# Mutating a minibinder against an archaeal Tfx protein

The target is a Tfx family DNA-binding protein from Archaea.

Target sequence: MIFEHEEGAEKMDDSERSDTEAEGSSYSFLTKRQLAVLQMRHQGLSQQDVADRLGTTRSNISILEKRAHKNIARAQRTVQQWMMIRAPISLFVKEGTDVFDIPRMIFAAADEMGIKLHVTSMDILVQLRRNEPRLFHKRVLGRDVRIYMKENGETMVEVAE

Starting binder: MKKKSEEEREERREELKRIIEKFRIVLKDLKDFFGITDPTGFLKLLDKMEKNIDENEDLSAIEFEEKLFKKMAKVLDKIMKEE

A model of the two together, with the target as the first chain:
């Protein structure tokens, strides 16, 4: 991991292990306290059990857990967006497009970029189904989408609003 | 040598058969995905392609998969029109 530089340690909050601790913010979107909550919940402890261990209320644990999951989701989305920006192959596909035509469209876009793909039409279709299973209404695309593909054939889909 | 050519043809046949088997496996998944209750047309297509495998020896693996994909799309198109 590339270590991010922090501002001076003297400005750290006096609240001990709160989710506002600068060190936690510098290394990830999860604070050390949020990490502890997630770990104990994953081990099977109830929110009340976690609260008892951390010397706080169940209500506070509930808030921390919700914030932790929100931060995880935002981080996952951020990484996905960056990967989509870097994807050398992208195309817009309109609602109503025959799903079986999409691989041909992707291969055409790849040809325009001078990229040789080593995946097949069926591989692409399976990945599209896996990535966005609710996207398809029978054989046709149920919504406008942008499709992104990396040179290794990895496919990503973004539903257009 | 003719001997090497025949070995290459056998490897080719086995490669094409593996591609057909891949499609049989995916067909079960696609059937559920598209809500198709009777896969008979797909299975007949795949059986025919396997029976006549030598007719496609000159195709690369990718070319054969794309040919098979197009044929399956046509079969699916007929099924969807009947529903």
């Amino acid at each position: 991991m590339i270590f991010e530089h922090e501002e001076g340690a003297e400005k750290m909050d006096d609240s001990e292990r709160s989710d506002t601790e600068a060190e936690g913010s510098s290394y990830s979107f999860l604070t050390k306290r949020q990490l502890a909550v997630l770990q104990m919940r994953h081990q099977g402890l109830s929110q009340q059990d976690v609260a008892d261990r951390l010397g706080t209320t169940r209500s506070n644990i509930s808030i921390l857990e919700k914030r932790a999951h929100k931060n995880i989701a935002r981080a996952q989305r951020t990484v996905q967006q960056w990967m989509m920006i870097r994807a050398p192959i992208s195309l817009f596909v309109k609602e109503g497009t025959d799903v079986f035509d999409i691989p041909r469209m992707i291969f055409a876009a790849a040809d325009e970029m001078g990229i040789k793909l080593h995946v097949t039409s069926m591989d692409i279709l399976v990945q599209l189904r896996r990535n966005e299973p609710r996207l398809f209404h029978k054989r046709v695309l149920g919504r406008d989408v942008r499709i992104y593909m990396k040179e290794n054939g990895e496919t990503m889909v973004e539903v257009a609003e | 040598m003719k001997k090497k050519s025949e070995e290459e043809r056998e490897e080719r046949r086995e490669e094409l058969k593996r591609i057909i088997e891949k499609f049989r496996i995916v067909l079960k998944d696609l059937k559920d995905f598209f809500g198709i209750t009777d896969p008979t047309g797909f299975l007949k297509l795949l059986d025919k392609m396997e029976k006549n495998i030598d007719e496609n020896e000159d195709l690369s693996a990718i070319e054969f998969e794309e040919k098979l994909f197009k044929k399956m799309a046509k079969v699916l198109d007929k099924i969807m029109k009947e529903e």

All structures and binding effects here come from computation, not from measurement.

Trial 1. F33I + E66H + F69K replaces three binder residues: F33 lies against target R129 and F136, E66 hydrogen-bonds to target S121, and F69 nestles among target F100, P103, S121, M122 and L125. Predicted affinity falls sharply, and the model cannot place the binder reliably. A charged lysine in that largely nonpolar pocket is a plausible cause, though the mutations are not separated.

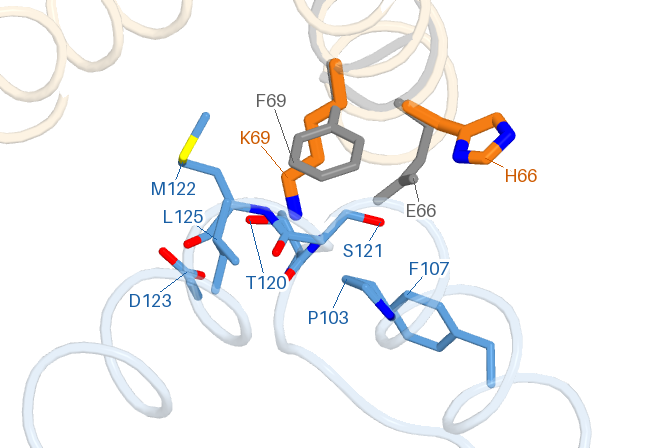
F69K + E66H laid onto the earlier pose near target P103, S121 and M122, with old side chains gray, new ones orange and target residues blue. Dashes in these pictures mark polar contacts in a single prediction; the discussion ignores those that don't recur across predictions.

Trial 2. E66R reverses the charge of the binder's third-helix glutamate that hydrogen-bonds to the side chain and backbone of target S121. Computed binding goes down. The arginine rests on target F107 while binder E65 takes over S121, but salt bridges to target R129 and R139 disappear, perhaps outweighing the gains.

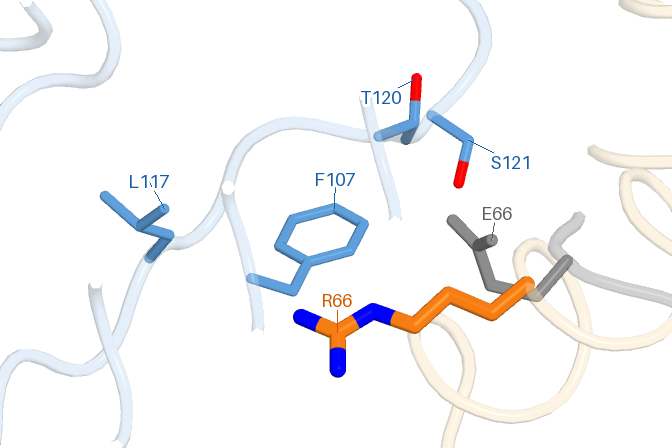
E66R with target F107, T120 and S121.

Trial 3. F33Y adds a hydroxyl to the binder's first-helix ring beside target R129 and F136. Predicted affinity is essentially unchanged. Tyrosine keeps the same partners, so the hydroxyl seems tolerated but idle. The starting binder remains the parent sequence.

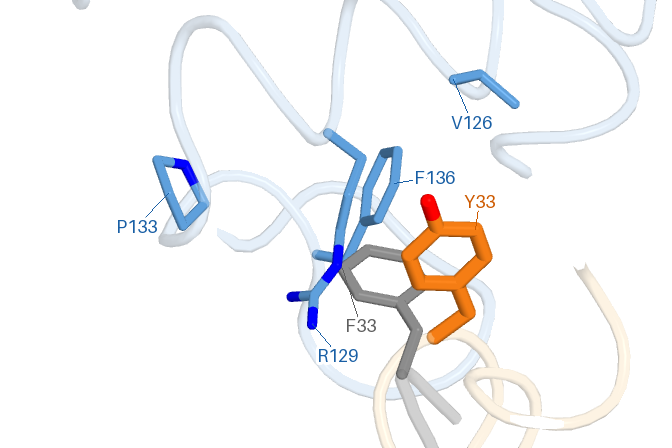
F33Y with target R129, P133 and F136.

Trial 4. L30F + I62R + E65D changes binder L30, which touches target M122; I62, which has no consistent partner; and E65, which hydrogen-bonds to target T120. The modelled interface improves greatly, and this becomes the parent sequence. R62 lies against target F107 and forms a salt bridge with target D111, D65 hydrogen-bonds to target S121, and F30 finds no regular contact. These polar links may outweigh lost salt bridges to target D123 and R129, but this trial cannot apportion the credit.

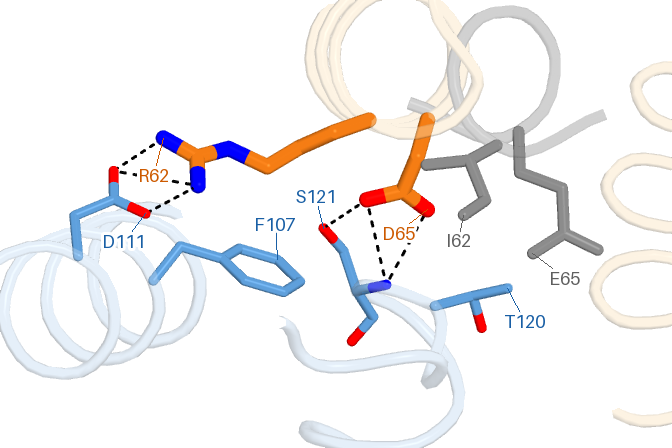
E65D + I62R with target F107, D111, T120 and S121.

Trial 5. R62Y puts an aromatic ring in place of the binder arginine that meets target F107 and D111. The variant is far less likely to bind, by the model. Tyrosine still touches F107 but cannot form the salt bridge, suggesting that the positive charge matters.

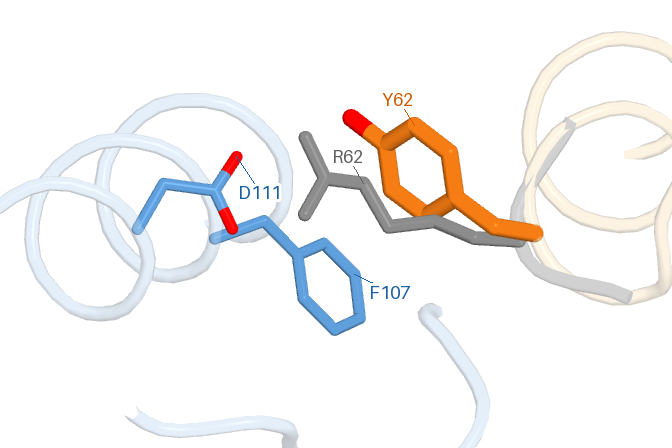
R62Y with target F107 and D111.

Trial 6. M72S shortens a third-helix binder methionine that leans on target M122. Computed binding holds about level, and the parent sequence stays. Serine only grazes target F100 and M122, while the first helix picks up contacts with target R129 and R130. Either these compensate or the methionine contributes little.

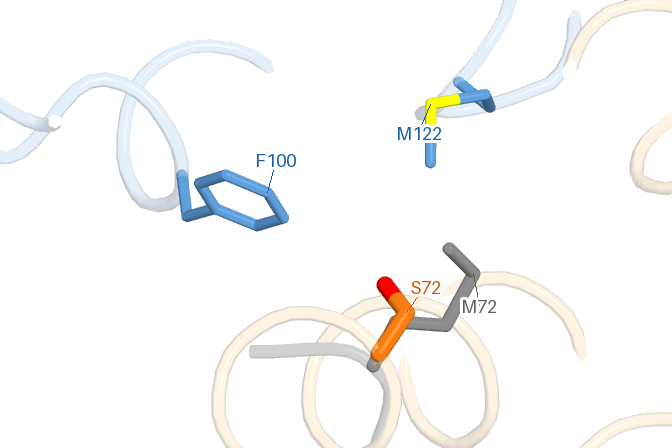
M72S with target F100 and M122.

Trial 7. D65L + F69V + M80Y alters the binder's hydrogen-bond partner for target S121, its ring in the target's F100 pocket, and a methionine that brushes target K138. The combination is predicted to impair binding severely, and no dependable bound arrangement emerges. Leucine's side chain cannot hydrogen-bond and valine fills less space than phenylalanine, so either could contribute.

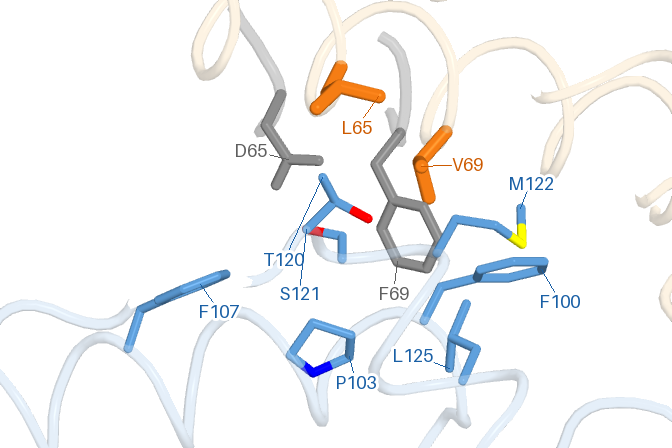
F69V + D65L with target F100, P103, S121 and M122.

Trial 8. R62K exchanges one positive side chain for another where the binder meets target F107 and D111. Predicted affinity falls, though less than with tyrosine. Lysine keeps the D111 salt bridge but loses F107. Arginine's broad, flat tip probably lets it serve both the acid and the ring.

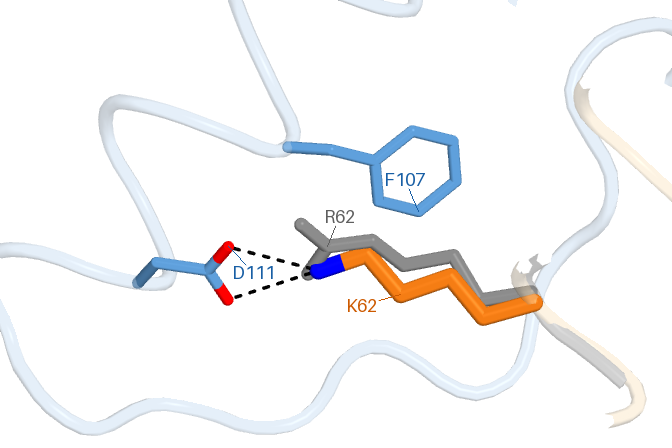
R62K with target F107 and D111.

Trial 9. R62L places a branched, nonpolar side chain at the same binder position, next to target F107 and D111. Computed binding drops steeply, leaving the model unsure where the binder sits. Like tyrosine, leucine offers D111 no charge, which supports the idea that this parent sequence depends on the salt bridge.

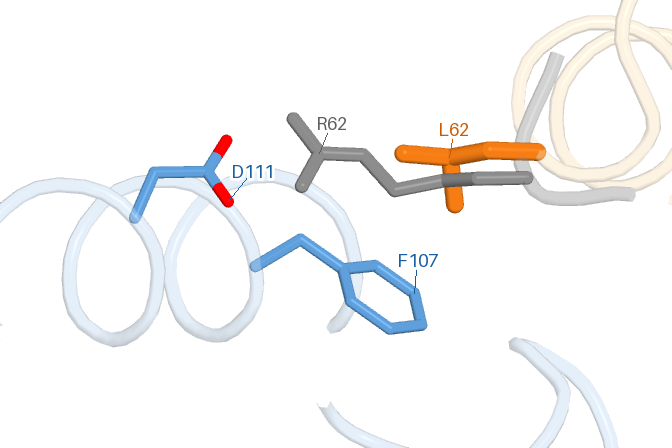
R62L with target F107 and D111.

Trial 10. D32E + F33S + A73Y changes binder D32, whose backbone hydrogen-bonds to target R129; F33, now against target F100, M122 and L125; and A73, which touches target F100 and hydrogen-bonds through its backbone to target R139. The modelled interface deteriorates. E32 and S33 merely skim the target, and Y73 keeps F100 but loses the R139 bond. Giving up that bond or the ring at 33 could explain the decline.

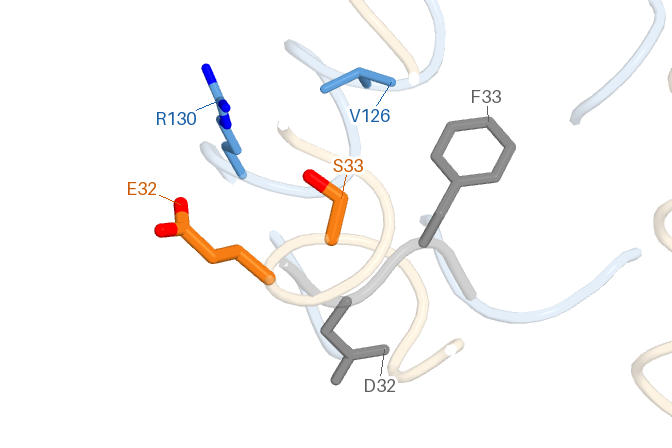
F33S + D32E with target V126 and R130, the old binder laid onto the new pose.

Trial 11. F23M + F33Y + D65A replaces binder F23, which rests on target T120 and M122; F33, on the target's F100 patch; and D65, bonded to target S121. This variant is less likely to bind, by the model. The binder shifts, M23 keeps only M122, and Y33 moves to target R129, P133 and F136. The hydrogen bonds to S121 and the salt bridge from binder R62 to target D111 both vanish, a likely cost that cannot be pinned on one mutation.

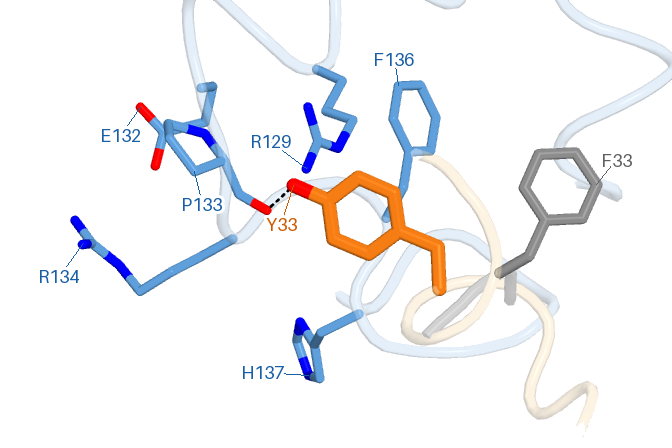
F33Y with target R129, P133 and F136, the old binder laid onto the new pose.

Trial 12. D29E lengthens a first-helix binder aspartate that has no lasting target contact in the parent sequence. Predicted affinity rises, and the mutation is carried forward. Glutamate lies against target V126 and R130 and forms a salt bridge with R130, while binder F30 settles onto target F100, M122 and L125. The extra methylene probably lets the acid reach the arginine more comfortably while also covering the valine.

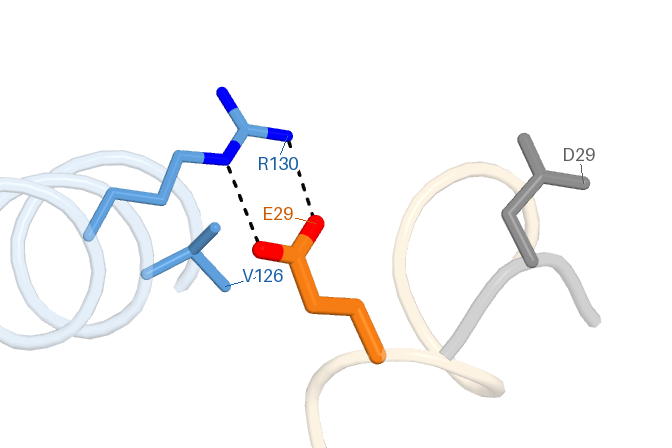
D29E with target V126 and R130, the old binder laid onto the new pose.

Trial 13. E29P + F69Q + L76F changes the binder glutamate paired with target R130, the ring in the target's nonpolar pocket, and a leucine touching target F100. Together they are predicted to impair binding. P29 keeps V126 but loses R130, Q69 retains only F100 and S121, and F76 adds contact with target R139. The missing salt bridge, the emptier pocket and proline's tendency to disrupt helices are all possible causes.

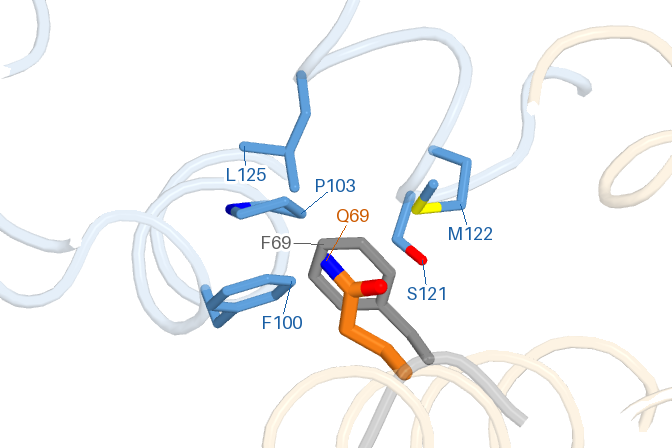
F69Q with target F100, P103, S121, M122 and L125.

Trial 14. F34W + A73R + D77E alters binder F34, against target F100 and K138; A73, beside target F100 and R139; and D77, salt-bridged to R139. Computed binding goes down by a wide margin. W34 trades K138 for target L125, and E77 keeps the salt bridge. R73 pairs with target D98 and D101 but loses the backbone bond to R139 and brings its own positive charge close to that residue. Repulsion or crowding may be responsible, although neither is tested alone.

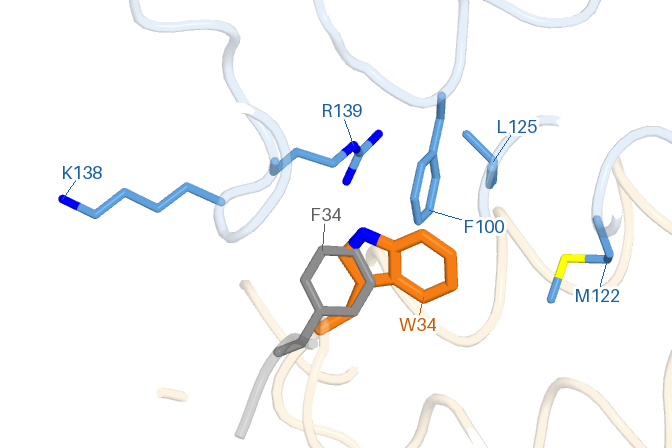
F34W with target F100, L125 and K138.

Trial 15. F69Y adds a hydroxyl to the binder ring surrounded by target F100, P103, S121, M122 and L125. The modelled interface deteriorates. Tyrosine keeps all these neighbors and even hydrogen-bonds to the F100 backbone, but binder E29 loses target V126 and R130. Accommodating the hydroxyl may nudge the binder enough to cost more than the new bond returns.

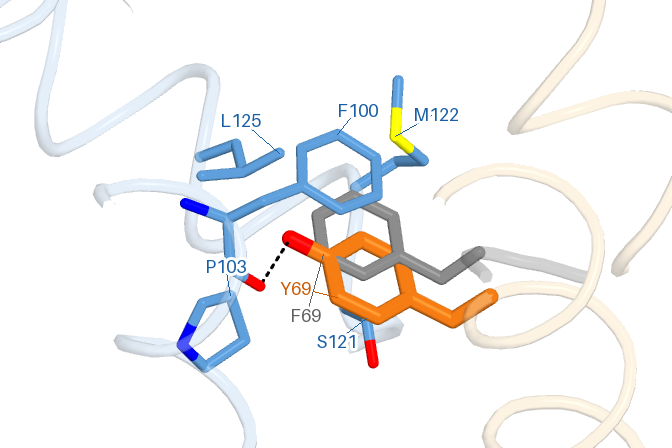
F69Y with target F100, P103, S121, M122 and L125.

Trial 16. A61P introduces proline at a third-helix binder position with no persistent target contact. Predicted affinity hardly moves, and the mutation is not kept. Proline likewise makes no regular contact, which probably explains the indifference.

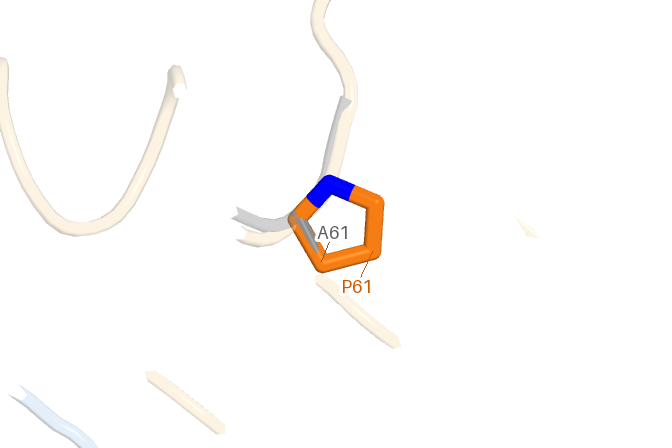
A61P, with no target residue close enough to be drawn.

The best design is the parent sequence from trial 12, carrying D29E + L30F + I62R + E65D. Its predicted binding is far better than the starting binder's, and the model is confident in its interface.

Final binder: MKKKSEEEREERREELKRIIEKFRIVLKEFKDFFGITDPTGFLKLLDKMEKNIDENEDLSAREFDEKLFKKMAKVLDKIMKEE

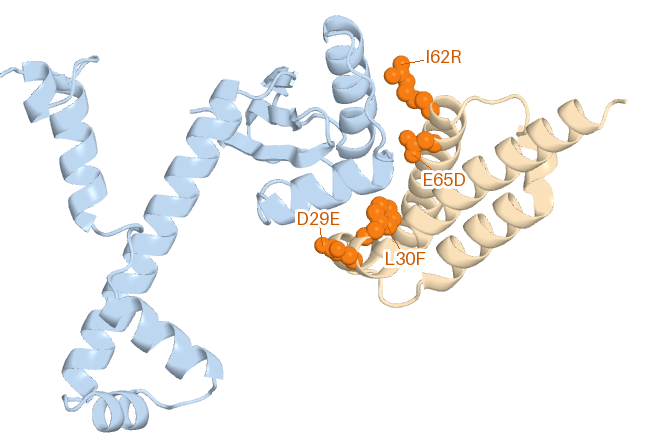
The final complex, with the target pale blue, the binder pale orange and side chains that differ from the start as orange spheres.

The predictions favor a binder that covers the target's nonpolar patch around F100, P103, M122 and L125, using phenylalanine at 69 with support from F23, V26, F30, F34 and L76. Around that patch, they favor arginine at binder position 62 for target F107 and D111, and glutamate at 29 for target V126 and R130. The best design also has binder D65 hydrogen-bonding to target S121, and binder A73 and D77 engaging target R139, though no single mutation tests their value. Binder positions 61 and 72 look more forgiving, and 33 accepts tyrosine in the starting design.

The predictions argue against uncharged residues at binder position 62, and against lysine at 62, arginine at 66 or tyrosine at 69. More tentatively, because the evidence comes from combined mutations, they discourage small or polar side chains at 69, nonpolar ones at 65 and bulky ones at 73.